The site on the sulfur carrier protein ThiS from Hydrogenovibrio poses a mixed chemical problem. Its strands offer backbone hydrogen bonds and nonpolar side chains, while charged residues lie among them and on a nearby helix and the amino-terminal loop. An antibody must cover the greasy patches without leaving buried polar groups unpaired.

Target sequence: MGKQLIEVVLNGDAMACKEGESLAAFLERLGYPADDFATAINETFVPRSDYDNRQLQPGDTIEVVVPMQGG

Starting antibody variable domains: VH: EVQLVQSGAEVKKPGESLRISCKGSGYNFIYYDIEWVRQMPGKGLEWMGDIEPEDSDTNYSPSFQGHVTISADKSISTAYLQWSSLKASDTAMYYCARPDPYILASLEYWGQGTLVTVSS VL: DIVMTQTPLSLPVTPGEPASISCKSSQSLSGSNIGKSSLTWYLQKPGQSPQLLIYWASRRASGVPDRFSGSGSGTDFTLKISRVEAEDVGVYYCQNQYGNTVTFGQGTKLEIK

Predicted starting complex, target first:
Amino acid sequence: MGKQLIEVVLNGDAMACKEGESLAAFLERLGYPADDFATAINETFVPRSDYDNRQLQPGDTIEVVVPMQGG
Amino acid sequence: EVQLVQSGAEVKKPGESLRISCKGSGYNFIYYDIEWVRQMPGKGLEWMGDIEPEDSDTNYSPSFQGHVTISADKSISTAYLQWSSLKASDTAMYYCARPDPYILASLEYWGQGTLVTVSS
Amino acid sequence: DIVMTQTPLSLPVTPGEPASISCKSSQSLSGSNIGKSSLTWYLQKPGQSPQLLIYWASRRASGVPDRFSGSGSGTDFTLKISRVEAEDVGVYYCQNQYGNTVTFGQGTKLEIK
């Protein structure tokens, strides 16, 4: 039985991920650089060291800021 | 560039076995399912099942459960669809597909198809 | 399982005229699994693999001309082509995902008359 899809929000856009997917895997498959961004979930900063252990949950709001967007 | 390249057309007789392949490139193969879709001659699209390549977790449509085997070899970025004993009713075009990254429910990339003809 | 019903099954159109294709699901797609809708539209041109047109009921896939638009929610979904062109011929399919199961509509064949 495959994993169920859940809904999250990334930078204001509704999207899906698999139940149990880590933040690390999510960002990698979407093409984000491994170490050139900052991430918050539900308005709380997520340190890079937590990416592999942070499992996404239904309704999570994820904000990713790439360093070249300082303006 | 994301590509799914399928193995070539097959002409088989009833009772023979067959395995067809779908090789993914241009993306990290383990992060996306591979879906299999049948299209019988002159008919519509039918979902057969899918596989998560990282752990080989599979789902089958109830119509295909027990009739085909879906597998993958992640070391060569390849998914497979296999029959142990073909029937004439297996004559069809078979597509593999990969979902989009945003909702995972739509099939963004499709292989070119593998035509399987089963006749005596 | 969900049944997806497309109408019409055959759609002859004069070039330059609009076209509209209906897709109805046997159950509402506005459930909690992935939000508003998992409804997708594909075009399969003669002799080709299917290609993604519209996902999430109304979002155009990359490279899809803006004469294609999708709408709807719940059980009723519509694909519209504002002005049909010769390259639009083929079979249009709607598709959903409910749980782990993918279901296609039976297809609508669009032809130039």

All structures and binding effects described here are computed predictions, not measurements. Residues are numbered sequentially along each chain. Each candidate is built on, and compared with, the best design so far, called the template.

## Candidate 1

What follows from changing heavy-chain aspartate 33 to glutamate and tyrosine 102 to isoleucine, and light-chain asparagine 33 to glycine?

Computed binding goes down sharply. In the template, heavy-chain Asp33 in CDR-H1 forms a salt bridge with target Lys18, and heavy-chain Tyr102 in CDR-H3 lies against target Met15 and Leu30. The candidate cannot be placed reliably on the target, so the fate of these contacts is unknown.

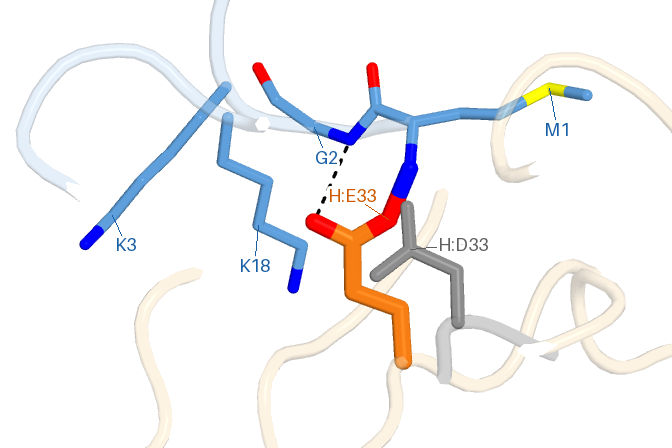
Heavy-chain aspartate 33 to glutamate near target Lys3 and Lys18, with the old side chain gray, the new orange and the target blue. These views use one predicted model apiece and draw its polar contacts as dashes; the text counts only contacts that most of the models share.

## Candidate 2

What about heavy-chain tyrosine 31 to threonine and tyrosine 102 to isoleucine, with light-chain glycine 35 to arginine and arginine 59 to histidine?

This set is predicted to diminish binding greatly. It removes the ring of heavy-chain Tyr102 and that of heavy-chain Tyr31, which covers the target helix and hydrogen-bonds to its Glu28. No dependable bound structure emerges to show which edit is responsible.

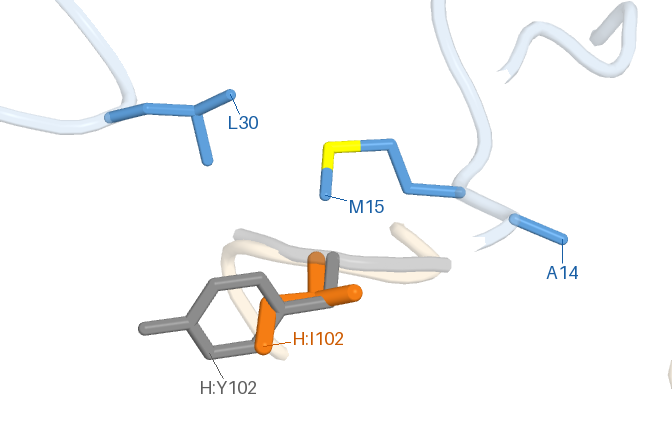
Heavy-chain tyrosine 102 to isoleucine beside target Ala14, Met15 and Leu30.

## Candidate 3

How do heavy-chain threonine 58 to glutamate and proline 101 to leucine fare with light-chain asparagine 33 to histidine and arginine 59 to methionine?

Computed binding goes down, so the starting design remains the template. Heavy-chain Leu101 adds contact with target Leu30, and light-chain His33 in CDR-L1 gains a backbone hydrogen bond with target Glu7. The other edited positions hardly engage the target, and the contacts leave the decline unexplained.

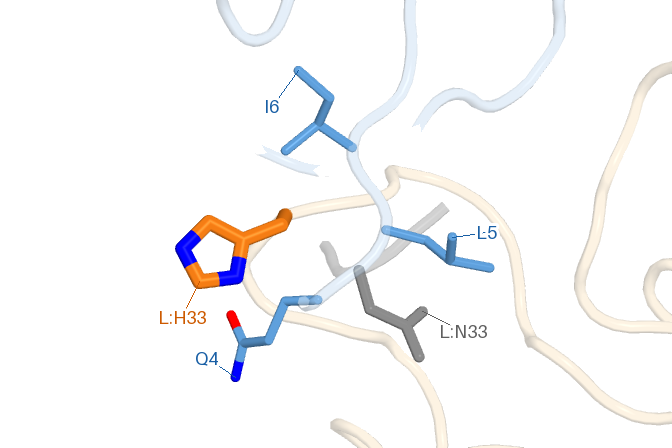
Light-chain asparagine 33 to histidine near target Gln4, Leu5 and Ile6.

## Candidate 4

What happens on changing heavy-chain tyrosine 31 to threonine, proline 101 to alanine and isoleucine 103 to serine?

Computed binding goes up, and all three edits enter the template. Heavy-chain Thr31 still rests on target Glu28 and Arg29, though without tyrosine's hydrogen bond, and heavy-chain Ala101 keeps the backbone bond to target Arg29. Heavy-chain Ser103 stays peripheral.

Elsewhere, heavy-chain Tyr102 leaves target Leu30, heavy-chain Leu104 reaches target Ala16, and light-chain Asn33 meets target Ile6 and pairs with the backbone of target Glu7. Smaller side chains may let the loops settle against the strands, but no single edit can be credited.

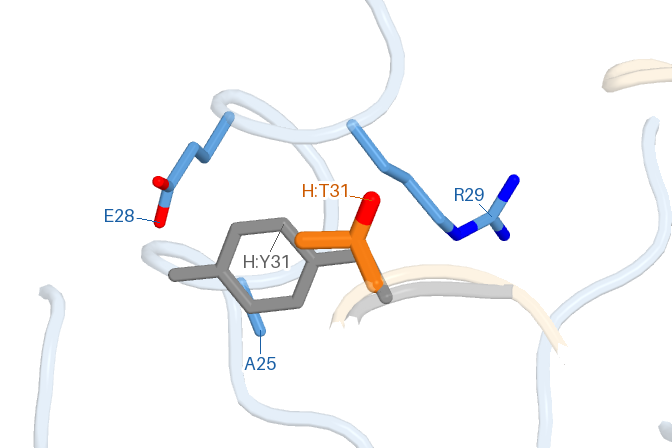
Heavy-chain tyrosine 31 to threonine beside target Ala25, Glu28 and Arg29.

## Candidate 5

What is the effect of heavy-chain asparagine 28 to serine with light-chain isoleucine 34 to leucine, serine 38 to threonine and glutamine 97 to glutamate?

Computed binding holds about level, and the template stays. Heavy-chain Ser28 preserves the hydrogen bond to target Glu28, while light-chain Leu34 covers the same strand residues as isoleucine. Similar chemistry appears to do similar work.

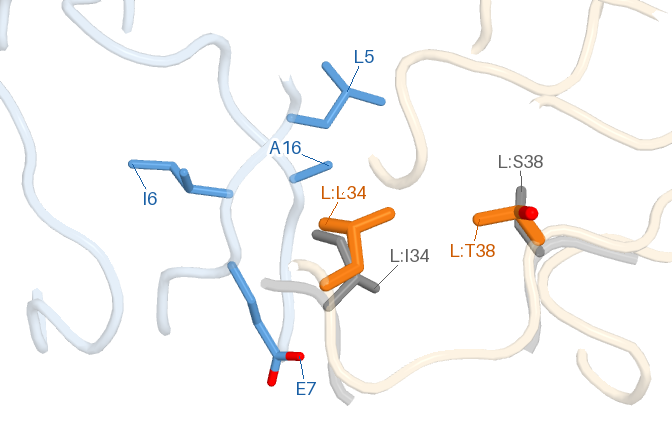
Light-chain isoleucine 34 to leucine and serine 38 to threonine, with target Leu5, Ile6, Glu7 and Ala16.

## Candidate 6

Where do heavy-chain tyrosine 32 to histidine and tyrosine 102 to isoleucine lead, alongside light-chain asparagine 33 to glycine?

Predicted binding is essentially unchanged, and the edits are not kept. Heavy-chain His32 and Ile102 lose packing against target Arg29 and Met15, respectively, but retain hydrogen bonds to the target backbone at Arg29 and Ala16. Light-chain Gly33 loses its bond to target Glu7. Neither tyrosine ring seems essential on this template.

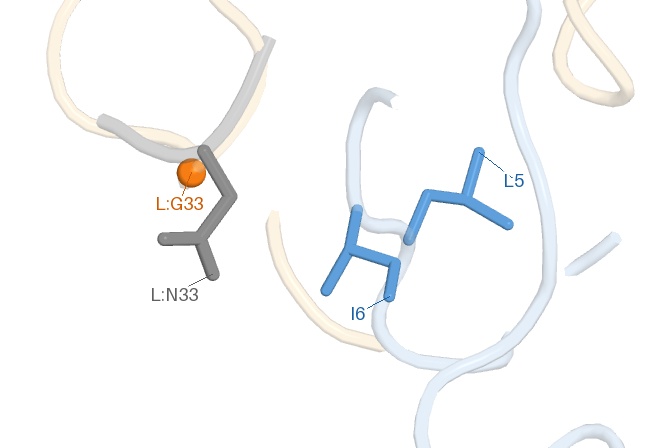
Light-chain asparagine 33 to glycine near target Leu5 and Ile6.

## Candidate 7

What comes of heavy-chain glutamate 35 to proline and serine 103 to tryptophan, plus light-chain asparagine 33 to tyrosine and glycine 35 to aspartate?

Computed binding goes down steeply. Light-chain Tyr33 finds new partners, including target Glu19, but target Glu7 loses its hydrogen bonds to CDR-L1 and its salt bridge with light-chain Lys36. An aspartate near that glutamate may be repelled, and the proline could also disturb the heavy-chain fold.

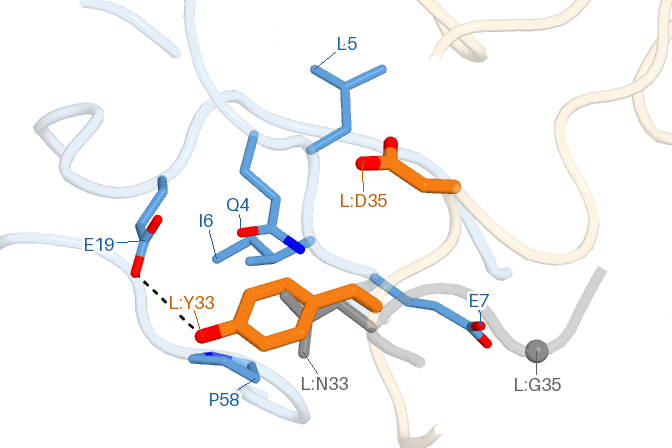
Light-chain asparagine 33 to tyrosine and glycine 35 to aspartate, with target Ile6, Glu7, Glu19 and Pro58.

## Candidate 8

How does the template respond to heavy-chain tyrosine 102 to glutamate and leucine 107 to isoleucine, with light-chain glycine 35 to tyrosine and asparagine 100 to glycine?

The combination is predicted to diminish binding. Heavy-chain Glu102 keeps tyrosine's contacts, though it puts a charge beside nonpolar target Met15. Light-chain Tyr35 trades a backbone hydrogen bond to target Glu7 for packing, and the light-chain Lys36 salt bridge disappears. Poorly paired charges may be the cost.

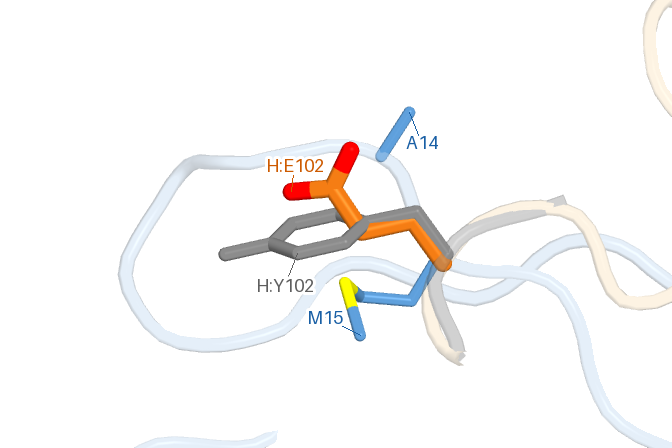
Heavy-chain tyrosine 102 to glutamate beside target Ala14 and Met15.

## Candidate 9

What results from heavy-chain leucine 104 to glutamine with light-chain asparagine 33 to isoleucine, arginine 59 to leucine and asparagine 100 to glutamine?

Computed binding goes down. Heavy-chain Leu104 in CDR-H3 nestles among target Leu5, Ala16, Cys17 and Arg29. Glutamine loses the cysteine contact and brings an amide into largely nonpolar surroundings, probably a poor match. Light-chain Ile33 also gives up backbone pairing with target Glu7.

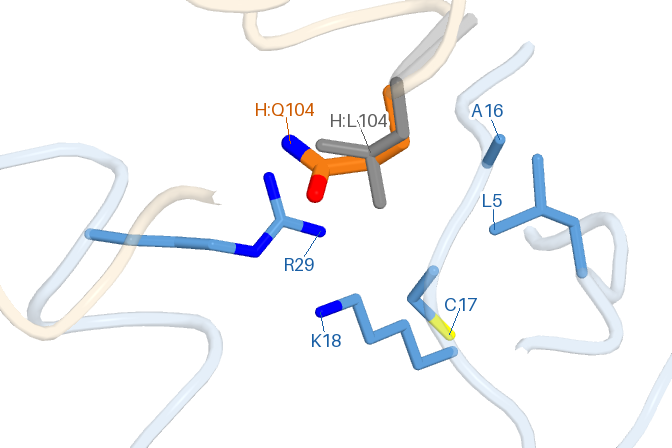
Heavy-chain leucine 104 to glutamine among target Leu5, Ala16, Cys17 and Arg29.

## Candidate 10

What about heavy-chain tyrosine 32 to tryptophan and leucine 104 to isoleucine, with light-chain arginine 59 to leucine?

These edits are predicted to diminish binding severely. Heavy-chain Trp32 keeps tyrosine's contacts, but heavy-chain Ile104 no longer reaches target Arg29, and light-chain Lys36 loses its salt bridge to target Glu7. Isoleucine branches closer to the backbone than leucine, so shape may matter as well as greasiness.

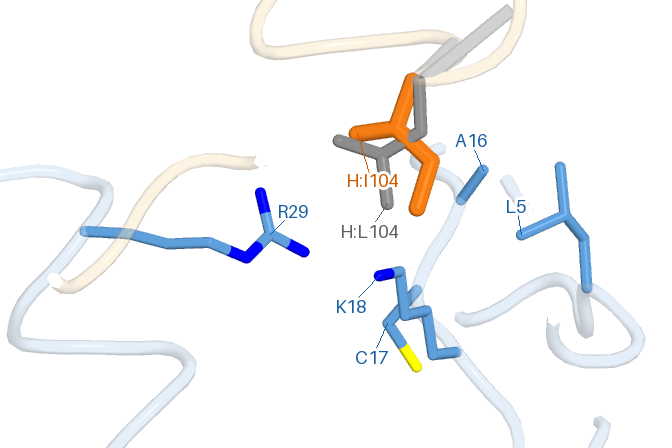
Heavy-chain leucine 104 to isoleucine with target Leu5, Ala16, Cys17 and Arg29.

## Candidate 11

How do heavy-chain asparagine 28 to glutamate, aspartate 50 to serine, tyrosine 102 to arginine and leucine 104 to tryptophan perform together?

Together they send computed binding down. Heavy-chain Glu28 replaces a hydrogen bond to target Glu28 with a close approach of negative charges, a plausible penalty. Heavy-chain Arg102 and Trp104 retain their predecessors' partners, although touching the same residues need not mean fitting equally well.

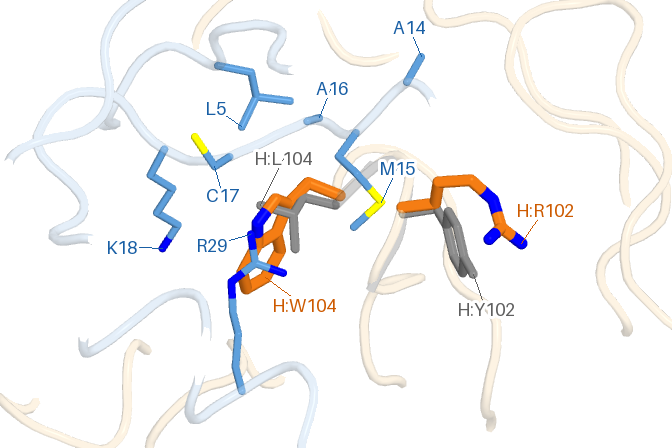
Heavy-chain leucine 104 to tryptophan and tyrosine 102 to arginine, with target Leu5, Met15, Cys17 and Arg29.

## Candidate 12

What follows heavy-chain asparagine 59 to glutamine and serine 103 to valine, with light-chain isoleucine 34 to threonine and asparagine 100 to phenylalanine?

Computed binding goes down. Light-chain Phe100 in CDR-L3 spreads over target Gly2, Lys3 and Gln4, but the smaller, more polar light-chain Thr34 lets go of target Leu5 and Ala16. Its neighbors also lose their backbone hydrogen bonds to target Glu7, which may outweigh the added packing.

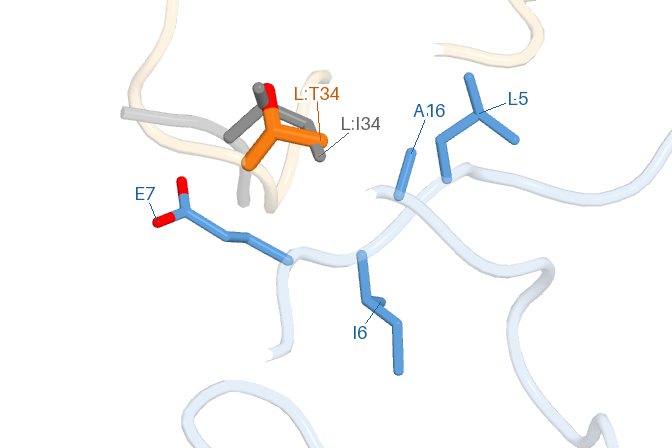
Light-chain isoleucine 34 to threonine near target Leu5, Ile6, Glu7 and Ala16.

## Candidate 13

What do heavy-chain asparagine 28 to threonine, tyrosine 32 to tryptophan and tyrosine 102 to glycine do?

They are predicted to diminish binding. Heavy-chain Gly102 still pairs with the backbone of target Ala16 but cannot cover target Met15. Heavy-chain Thr28 and Ala101 lack the template's hydrogen bonds to target Glu28 and Arg29, respectively. Glycine may leave CDR-H3 too flexible.

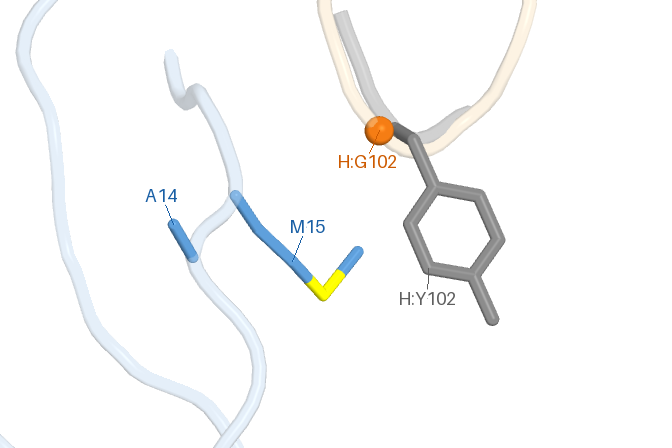
Heavy-chain tyrosine 102 to glycine beside target Ala14 and Met15.

## Candidate 14

What happens with heavy-chain threonine 31 to aspartate and alanine 101 to glutamate, plus light-chain valine 102 to isoleucine?

Computed binding scarcely moves, and the template stands. Heavy-chain Asp31 sits near the like charge of target Glu28, while heavy-chain Glu101 keeps the backbone bond to target Arg29 and adds contact with target Leu30. The effects may offset each other.

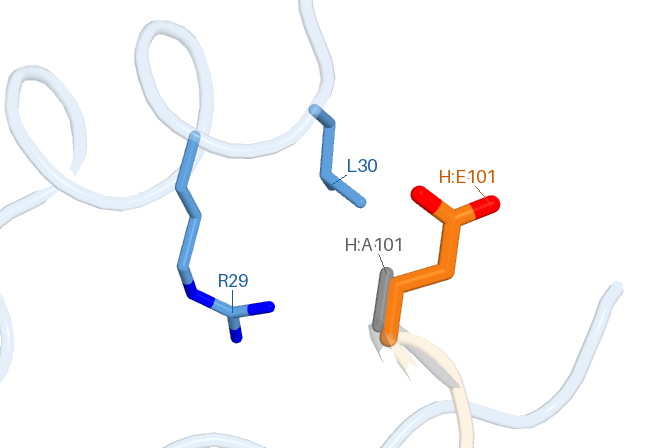
Heavy-chain alanine 101 to glutamate beside target Arg29 and Leu30.

## Candidate 15

How do heavy-chain tyrosine 32 to phenylalanine, tyrosine 102 to phenylalanine and leucine 104 to isoleucine fare with light-chain asparagine 33 to lysine?

Computed binding goes far down. Lacking a hydroxyl, heavy-chain Phe32 cannot hydrogen-bond to the backbone of target Arg29, and heavy-chain Ile104 again misses that arginine. Light-chain Lys33 gains a salt bridge with target Glu19 but stops pairing with target Glu7. Several modest chemical changes thus seem to loosen both helix and strand contacts.

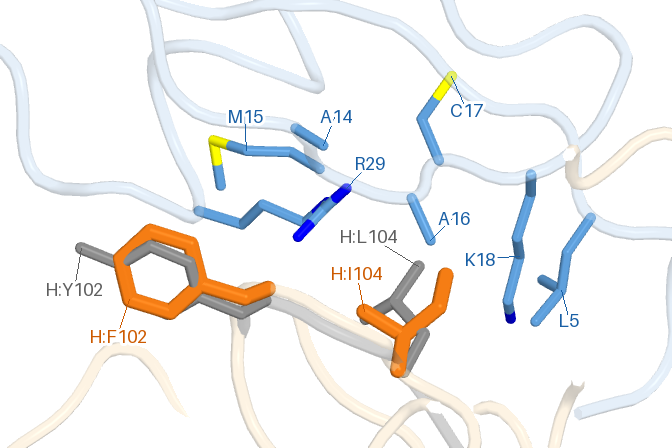
Heavy-chain leucine 104 to isoleucine and tyrosine 102 to phenylalanine, with target Leu5, Met15, Ala16 and Arg29.

## Candidate 16

What comes of heavy-chain tyrosine 32 to histidine and tyrosine 102 to isoleucine, with light-chain glycine 31 to asparagine and isoleucine 34 to leucine?

This set is predicted to boost binding, and all four edits join the template. Heavy-chain His32 and Ile102 shed packing but keep their hydrogen bonds to the target backbone. Light-chain Asn31 only grazes the target, and light-chain Leu34 retains packing only with target Glu7.

The gains lie at the target's amino terminus: heavy-chain Glu35 and Asp50 hydrogen-bond to the backbone of target Met1 and Gly2, respectively, and heavy-chain Trp47 meets that glycine. Heavy-chain Asn28 meanwhile releases target Glu28. Candidate 6 shares the heavy-chain edits, so the light-chain differences appear to tip the balance, perhaps by shifting how the target sits.

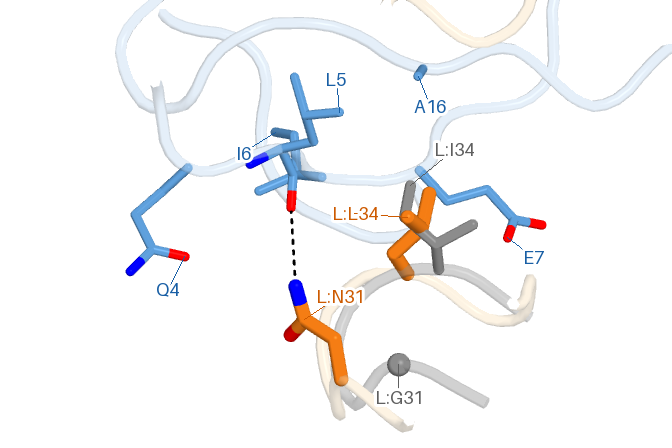
Light-chain isoleucine 34 to leucine and glycine 31 to asparagine, with target Gln4, Leu5, Ile6 and Glu7.

## Candidate 17

What is the effect of heavy-chain alanine 101 to serine with light-chain glycine 35 to phenylalanine and asparagine 100 to phenylalanine?

Computed binding goes down, and the edits are dropped. Heavy-chain Ser101 and light-chain Phe35 keep their backbone hydrogen bonds, and both new rings add packing. However, heavy-chain Glu35 and Trp47 lose hold of target Met1 and Gly2, possibly because light-chain Phe100 displaces that loop.

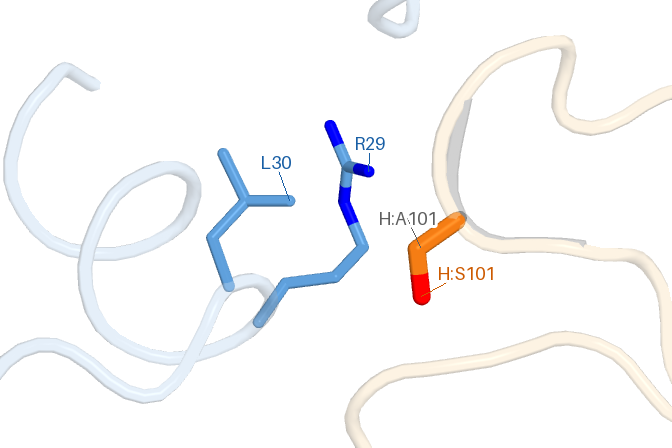
Heavy-chain alanine 101 to serine beside target Arg29 and Leu30.

## What this target wants

Candidate 16 is the best design, with computed binding above that of the start. It carries heavy-chain Thr31, His32, Ala101, Ile102 and Ser103, and light-chain Asn31 and Leu34.

Final sequence: VH: EVQLVQSGAEVKKPGESLRISCKGSGYNFITHDIEWVRQMPGKGLEWMGDIEPEDSDTNYSPSFQGHVTISADKSISTAYLQWSSLKASDTAMYYCARPDAISLASLEYWGQGTLVTVSS VL: DIVMTQTPLSLPVTPGEPASISCKSSQSLSNSNLGKSSLTWYLQKPGQSPQLLIYWASRRASGVPDRFSGSGSGTDFTLKISRVEAEDVGVYYCQNQYGNTVTFGQGTKLEIK

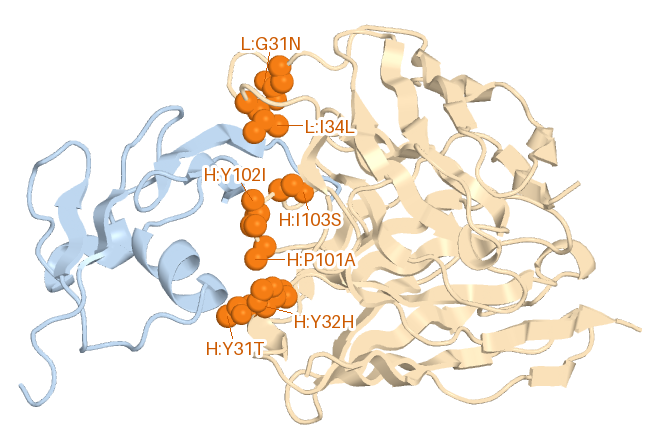
The final complex, with the target pale blue, the binder pale orange and side chains that differ from the start as orange spheres.

Because edits always come in groups, lessons about single positions are inferences. In the heavy chain, the predictions favor leucine at 104, between target Leu5, Ala16, Cys17 and Arg29, and a hydrogen-bond donor at 32 for the backbone of target Arg29. Heavy-chain positions 101 and 102 bond through their backbones and accept more than one side chain. Acidic heavy-chain Asp33, Glu52 and Asp57 complement target Lys3 and Lys18, while heavy-chain Glu35, Trp47 and Asp50 and light-chain Gln97 hold the target's amino terminus.

In the light chain, the predictions favor Asn33, Gly35 and Lys36, which grip target Glu7 through backbone hydrogen bonds and a salt bridge. They disfavor replacing heavy-chain Leu104, putting glutamate at heavy-chain 28, adding bulk or charge at light-chain 35, and placing a large ring at light-chain 100. Extra packing is generally not predicted to repay the loss of hydrogen bonds to the target's backbone.